# Substitutions in a minibinder against a cupin domain protein

The surface covered by this binder is a largely nonpolar helix, together with nearby loops, on a cupin domain-containing protein from Actinomycetes. The binder is a 76-residue miniprotein that meets it with strands, helices and loops. Every structure and binding effect described here is a computer prediction, not a measurement.

Target sequence: MPGSVLRLSDSQSVEIRACTAEALELCSAWAPSGSPPPRHWHPRQSERFRVTGGELTVELDGARRVLTEGEEIDVPACTVHRMWNAGAVPATAAWTVRPPLRTTEMFRAVDAGLGPLRAVLLLARFRAEYRIGPVPRRRRTR

Starting binder sequence: MLDVKIKSLTEHDGELFVVFRFGDDFIYQPAELFKKFILKTIEEESKGEYKFTDDEKEFIKEAKKMIKRIERRLKR

The two are predicted to dock like this:
């Protein structure tokens, strides 16, 4: 389903560029003047973002950076993070998820719309891909 | 009969979460988002845009109790 645009929130959409067994490649777009989304983490996936236009605010383990065009960031598994565009112009990035797991299915479910029960059931269904709240202590280094 | 049950309200790193039980797992949602979603769904049902099943009616009943807990916690 390359070429499909999926809405992840009021301010973020993605286009699926490719999906292999090893990686999901996306192009993500953020509307300007966005607010910070919920903090989250991925138990079994790493991510890489490369900004291709505008500016992207990234919070990674509580540390905040603003990335501009050409800049990249890696998000390891079990790392609390969030991203948004606080700037005045649209932001875009190349986004790679390794391994894909069921992330495309999760994005399609979000794009299809959620009621409050469906939102909780989605979090339960995709708990291998997407988690909110504290990282379990076993996954932290001393 | 929903497989997900509202379990508790907890704070971590200054942020308040509703905790749900799903089988042997615990699922977290930010408390403000939970409240927002529940209130929106109640509004939709009152307008005839959504109809609750019996299981959803029970969930909403518990969700209203949790919203009151969230509101008390935010008053401090």
């Amino acid at each position: 389903m390359p070429g499909s645009v999926l809405r992840l929130s009021d301010s973020q959409s993605v286009e699926i560029r490719a999906c292999t067994a090893e990686a999901l490649e996306l192009c993500s777009a953020w509307a300007p003047s966005g607010s910070p989304p919920p903090r989250h983490w991925h138990p079994r996936q790493s991510e890489r973002f490369r900004v291709t236009g505008g500016e992207l605010t990234v919070e990674l383990d509580g540390a905040r950076r603003v990335l501009t065009e050409g800049e990249e960031i890696d998000v390891p598994a079990c790392t609390v993070h969030r991203m948004w565009n606080a700037g005045a112009v649209p932001a875009t990035a190349a986004w790679t998820v390794r391994p894909p797991l069921r992330t495309t299915e999760m994005f399609r479910a979000v794009d299809a719309g959620l009621g409050p029960l469906r939102a909780v059931l989605l979090l339960a269904r995709f708990r291998a891909e997407y988690r909110i709240g504290p990282v379990p202590r076993r996954r932290r280094t001393r | 009969m929903l497989d997900v049950k509202i379990k508790s309200l907890t704070e971590h790193d200054g942020e308040l979460f509703v905790v749900f039980r799903f089988g042997d797992d615990f699922i977290y949602q930010p408390a403000e988002l939970f409240k927002k979603f529940i209130l929106k769904t109640i509004e939709e049902e009152s307008k005839g845009e959504y109809k609750f099943t019996d299981d959803e009616k029970e969930f909403i009943k518990e969700a209203k109790k949790m919203i009151k807990r969230i509101e008390r916690r935010l008053k401090r």

The target helix presents Pro116, Leu117, Ala119, Val120, Leu121, Leu123 and Ala124, followed by the charged Arg127. Beyond it, a target loop supplies Arg131, Ile132, Gly133 and Pro134, while another supplies Pro38 and Arg39. Each variant carries one substitution in the binder and is compared with the incumbent, the best design so far, which is initially the starting sequence.

## Tyr28 to Trp

The Tyr28 to Trp variant is classified as affinity-reducing in the prediction. On the binder's third strand, Tyr28 lies against target Gly133 and Pro134, a backbone-and-ring surface that suits a flat side chain. Trp keeps both partners, and binder Leu2 additionally reaches target Leu121. The contacts do not explain the loss, though the larger indole may fit less comfortably. Tyr stays.

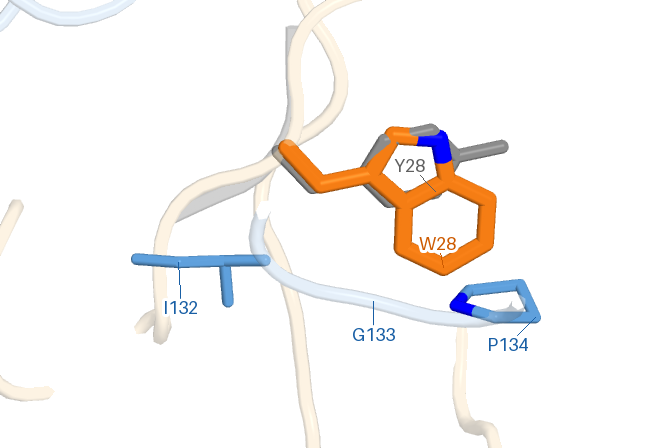
Tyr28 to Trp beside target Ile132, Gly133 and Pro134, with the old side chain in gray, the new one in orange and target residues in blue. Each close-up shows one of several predicted models, with close polar atoms joined by dashes; the text counts only contacts that most of the models share.

## Tyr28 to Phe

The predicted interaction with the target benefits from Tyr28 to Phe. The ring still covers target Gly133 and Pro134, so the hydroxyl appears unnecessary for that contact, although the unchanged partners leave the gain unexplained. The Phe28 variant becomes the incumbent.

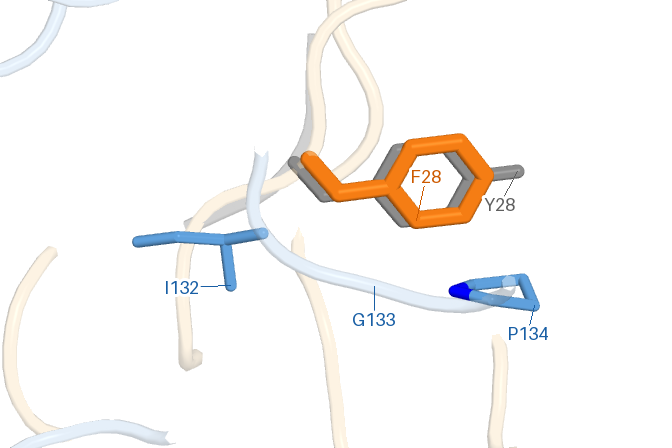
Tyr28 to Phe beside target Ile132, Gly133 and Pro134.

## Ile38 to Val

For Ile38 to Val, the predicted outcome is essentially no change in affinity. In the incumbent, Ile38 on the binder's first helix only grazes target Leu117. Val rests against target Pro116, which binder Phe59 now contacts too. Both side chains are branched and nonpolar, and one carbon fewer seems tolerable here. The incumbent keeps Ile.

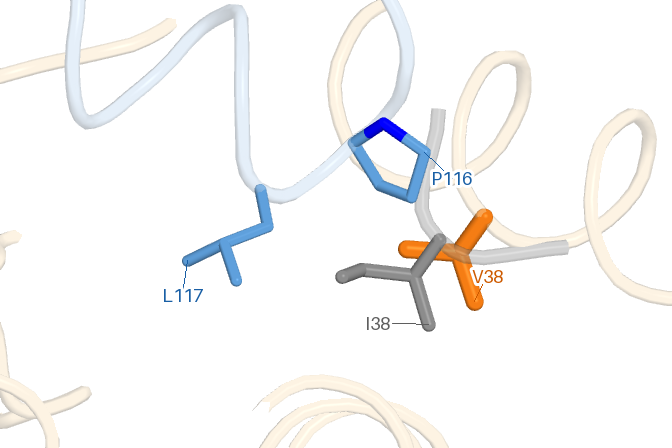
Ile38 to Val near target Pro116 and Leu117.

## Phe20 to Ile

Phe20 to Ile is computed to be strongly affinity-reducing. Phe20 extends from the binder's second strand onto target Val120. With Ile, the complex cannot be modelled reliably, so there are no new contacts to interpret. The ring may be needed to reach the target helix or to support neighboring binder side chains. Phe is retained.

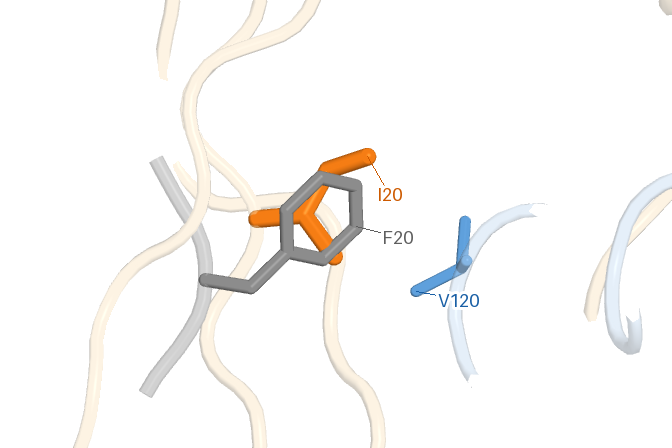
Phe20 to Ile with target Val120.

## Phe52 to Tyr

The modelled interaction is essentially unaffected by Phe52 to Tyr. Phe52, in a binder loop, has no consistent contact with the target, whereas Tyr reaches target Leu117. Binder Phe34 and Phe37 also pick up target Val120, and binder Lys40 meets target Pro116.

In exchange, binder Phe22 leaves target Ala124, binder Gln29 leaves target Leu123, and binder Phe26 loses its backbone hydrogen bond to target Arg131. The gains and losses plausibly cancel, which is why a new contact should be read alongside the whole interface. The incumbent stands.

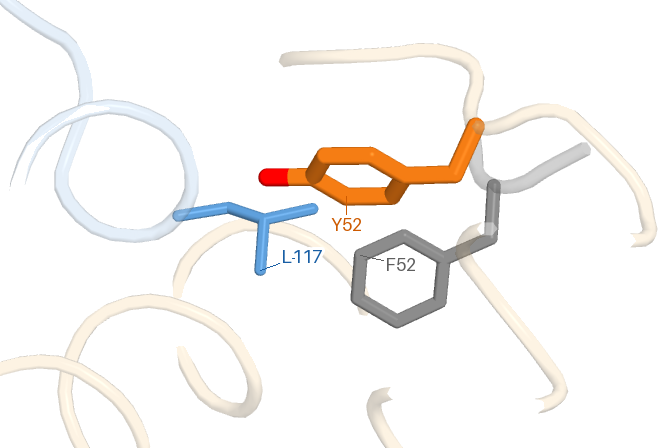
Phe52 to Tyr near target Leu117, with the old binder laid onto the new pose.

## Pro30 to Met

Pro30 to Met brings a large predicted loss of affinity. Pro30, on the binder's third strand, sits against target Ile132, and the Met variant yields no trustworthy binding arrangement. Proline is compact and restricts the backbone, so a long, flexible replacement could disturb the local shape or crowd the target. Pro stays.

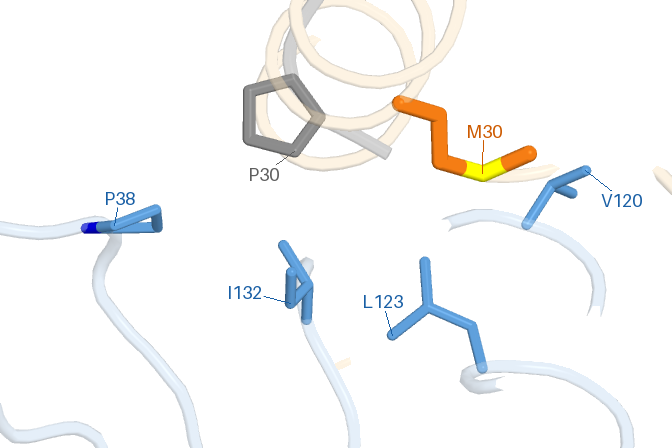
Pro30 to Met with target Pro38, Val120, Leu123 and Ile132, the variant being laid onto the earlier design's pose.

## Leu33 to Ile

The prediction classes Leu33 to Ile as affinity-reducing. From the binder's first helix, either residue touches target Pro38, so the contacts offer no explanation. Ile branches closer to the backbone and generally favors helices less than Leu does, which may matter here. Leu is kept.

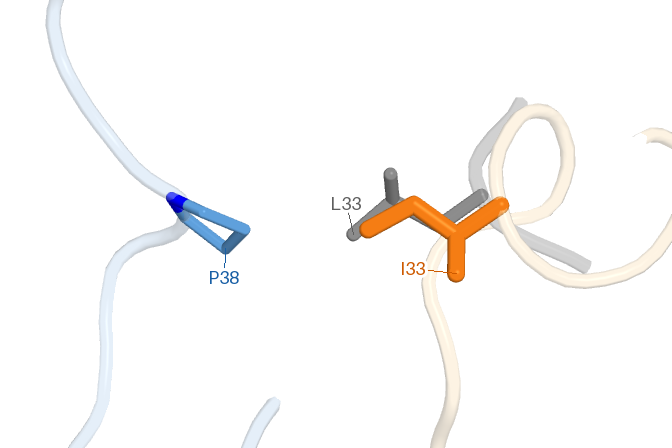
Leu33 to Ile beside target Pro38.

## Asp25 to Glu

The computed interaction suffers with Asp25 to Glu. In the incumbent, Asp25 on the binder's third strand nestles against target Arg127 and forms salt bridges with it and with target Arg131. Glu keeps the bridge to Arg127 but loses the other interactions. Since the charge is the same, the extra methylene probably places the carboxylate less well. Asp remains.

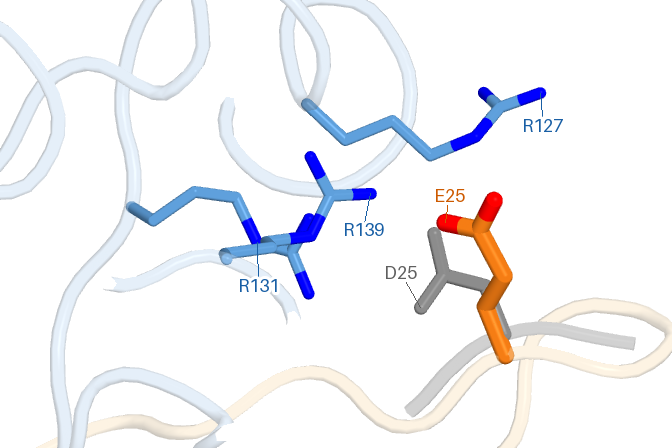
Asp25 to Glu with target Arg127, Arg131 and Arg139.

## Gln29 to Tyr

For Gln29 to Tyr, the predicted outcome is a large gain of affinity. This position on the binder's third strand contacts target Leu123 before and after the substitution. An aromatic ring offers leucine a broader nonpolar face than a flexible amide does, a likely source of the improvement.

Contacts also change at the start of the target helix. Binder Phe37 trades target Ala119 for Gly115, while binder Ile38 and Phe59 settle against target Pro116, so a better overall fit may contribute. The new incumbent carries Phe28 and Tyr29.

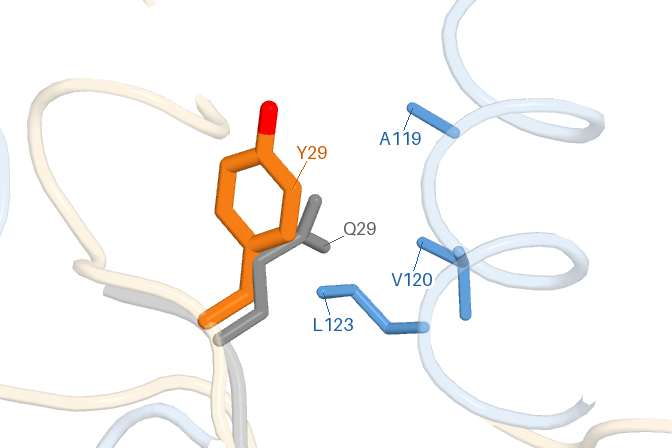
Gln29 to Tyr near target Ala119, Val120 and Leu123.

## Phe28 to Tyr

Phe28 to Tyr, which restores the starting residue, is predicted to be roughly affinity-neutral. Either ring lies over target Gly133 and Pro134. The earlier advantage of Phe is not evident alongside binder Tyr29, suggesting that the preference depends on the surrounding sequence. The incumbent keeps Phe28.

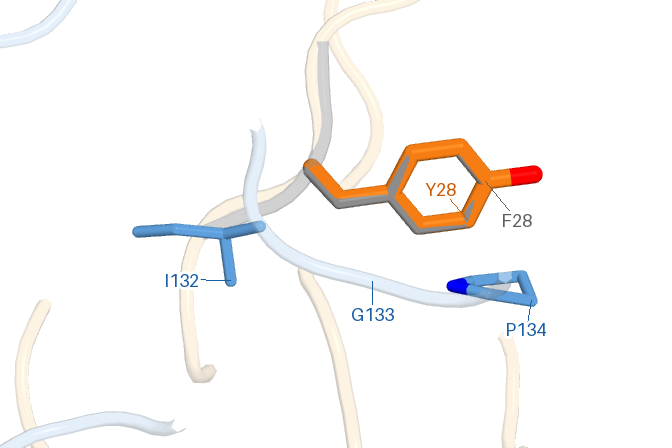
Phe28 to Tyr beside target Ile132, Gly133 and Pro134.

## Phe37 to Asn

The predicted interaction suffers greatly with Phe37 to Asn. Phe37, on the binder's first helix, covers target Gly115 and Pro116, while Asn merely brushes Pro116. Binder Leu33 also loses target Pro38, and binder Phe59 loses target Pro116. A short amide probably cannot replace the broad ring over this flat patch. Phe stays.

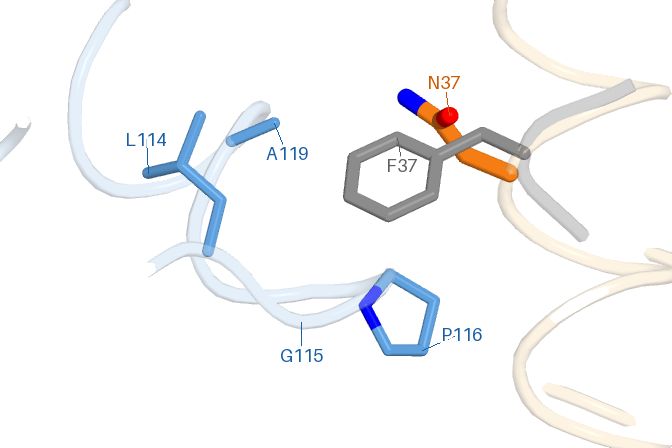
Phe37 to Asn near target Leu114, Gly115, Pro116 and Ala119.

## Ile27 to Val

Ile27 to Val gives a large computed loss of affinity. From the binder's third strand, Ile27 spans target Leu123, Ala124 and Arg127. Val retains the latter two but no longer reaches Leu123, and binder Val4 loses target Val120. The missing carbon likely leaves a gap against the helix. The same substitution is tolerated at binder position 38, so how conservative it is depends on its setting. Ile is retained.

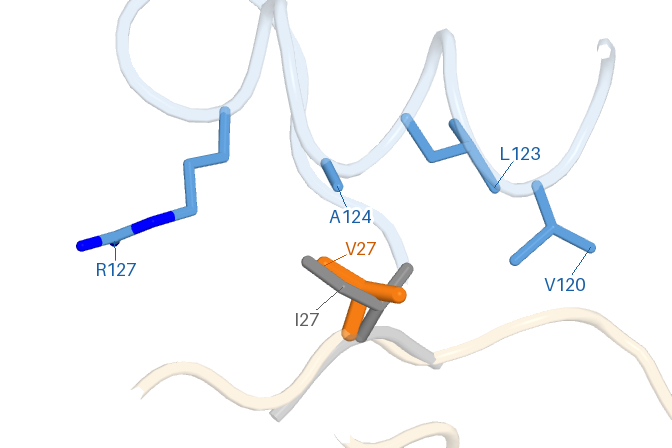
Ile27 to Val with target Val120, Leu123, Ala124 and Arg127.

## Phe37 to Met

Modelling classifies Phe37 to Met as strongly affinity-reducing. Met keeps target Pro116 and reaches Ala119, but gives up the ring's contact with Gly115. Binder Leu2 gains target Leu121, while binder Phe59 loses target Pro116. Nonpolar character alone appears insufficient at this position, and the incumbent is unchanged.

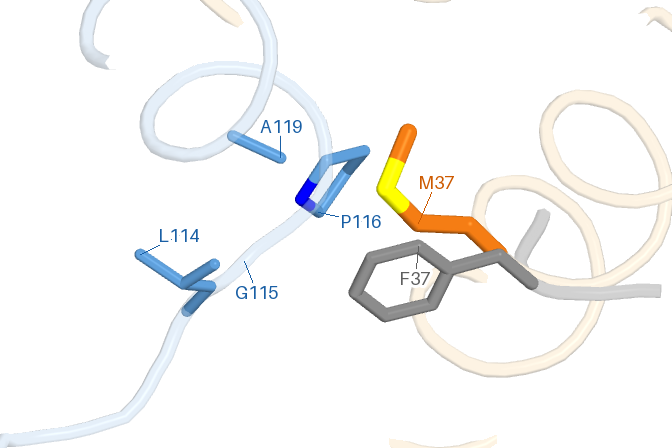
Phe37 to Met near target Leu114, Gly115, Pro116 and Ala119.

## Phe37 to Leu

With Phe37 to Leu, the modelled interaction suffers severely. Leu touches target Pro116 but not Gly115. Binder Pro30 separates from target Pro38, and binder Phe59 from target Pro116. Asn, Met and Leu thus all forfeit the Gly115 contact and the Phe59 contact, suggesting that the flat ring both covers the target and helps seat its neighbors. Phe remains.

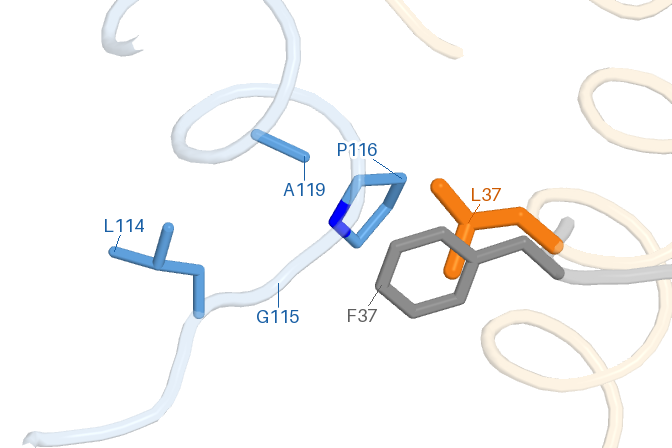
Phe37 to Leu near target Leu114, Gly115, Pro116 and Ala119.

## Val4 to Glu

For Val4 to Glu, the predicted outcome is a large loss of affinity. Val4, in the binder's N-terminal loop, rests on target Val120 and Leu121, whereas Glu only skims Leu121. Binder Phe22, Ile27 and Pro30 also lose target Arg127, Ala124 and Pro38, respectively. A carboxylate is costly to strip of water, and this hydrocarbon patch presumably offers it nothing in return. Val is kept.

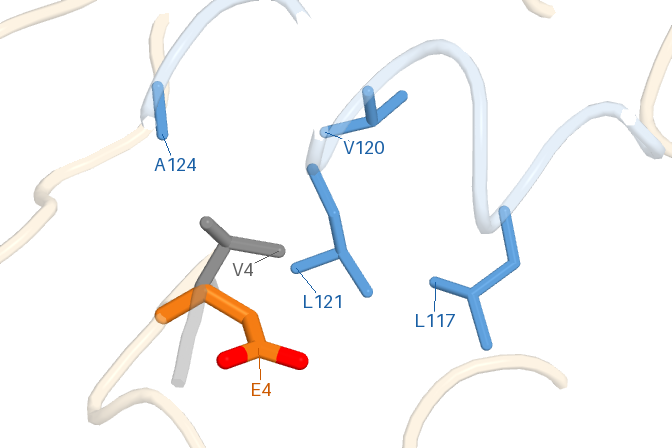
Val4 to Glu with target Leu117, Val120, Leu121 and Ala124.

## Ile38 to Asn

Ile38 to Asn is predicted to be strongly affinity-reducing. Ile38 contacts target Pro116 in the incumbent, but Asn finds no lasting partner and the binder shifts position. Binder Ile27 now meets target Arg131, binder Leu33 meets target Val120, and binder Tyr29 hydrogen-bonds to the backbone of that valine.

Meanwhile, binder Val4 leaves target Val120 and Leu121, and binder Phe20 also leaves Val120. Given the earlier tolerance for Val, position 38 seems to need nonpolar character more than an exact size. Ile stays.

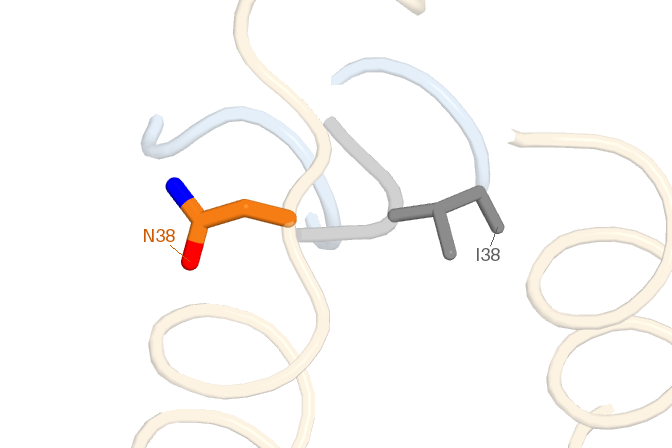
Ile38 to Asn, with the old binder laid onto the new pose and no target residue near enough to draw.

## The final design

The best design overall combines Tyr28 to Phe with Gln29 to Tyr. It is predicted to bind far better than the starting sequence, and its interface is modelled with confidence.

Final binder sequence: MLDVKIKSLTEHDGELFVVFRFGDDFIFYPAELFKKFILKTIEEESKGEYKFTDDEKEFIKEAKKMIKRIERRLKR

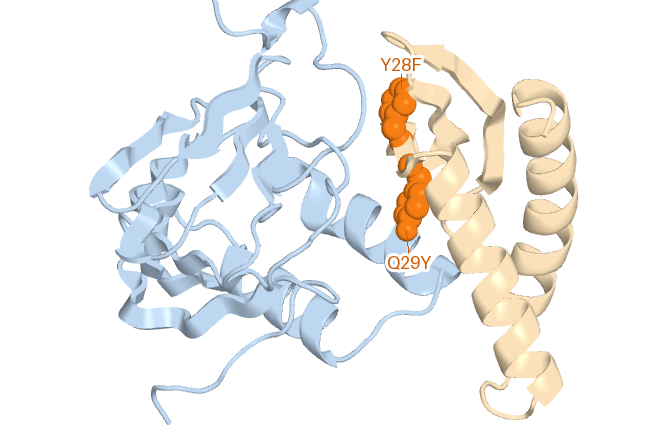
The final complex, with the target in pale blue, the binder in pale orange and the side chains that differ from the start as orange spheres.

## What this target wants from a binder

The predictions favor close nonpolar coverage of the target helix. That means binder Phe37 over target Gly115 and Pro116, a branched nonpolar residue at binder position 38, and binder Val4 and Phe20 against target Val120. Target Leu123 is best served by the full reach of binder Ile27 and the ring of binder Tyr29, the latter giving the largest predicted gain.

Along the target loops, the predictions favor Phe or Tyr at binder position 28 over target Gly133 and Pro134, binder Pro30 against target Ile132, and binder Leu33 against target Pro38. The short acidic side chain of binder Asp25 suits target Arg127.

They disfavor the polar or charged replacements tried at binder positions 4, 37 and 38, nonaromatic residues at 20 and 37, and the bulk of Trp at 28. Even modest changes of length or branching at 25, 27 and 33 lower predicted affinity, so a side chain's shape deserves as much attention as its chemical class.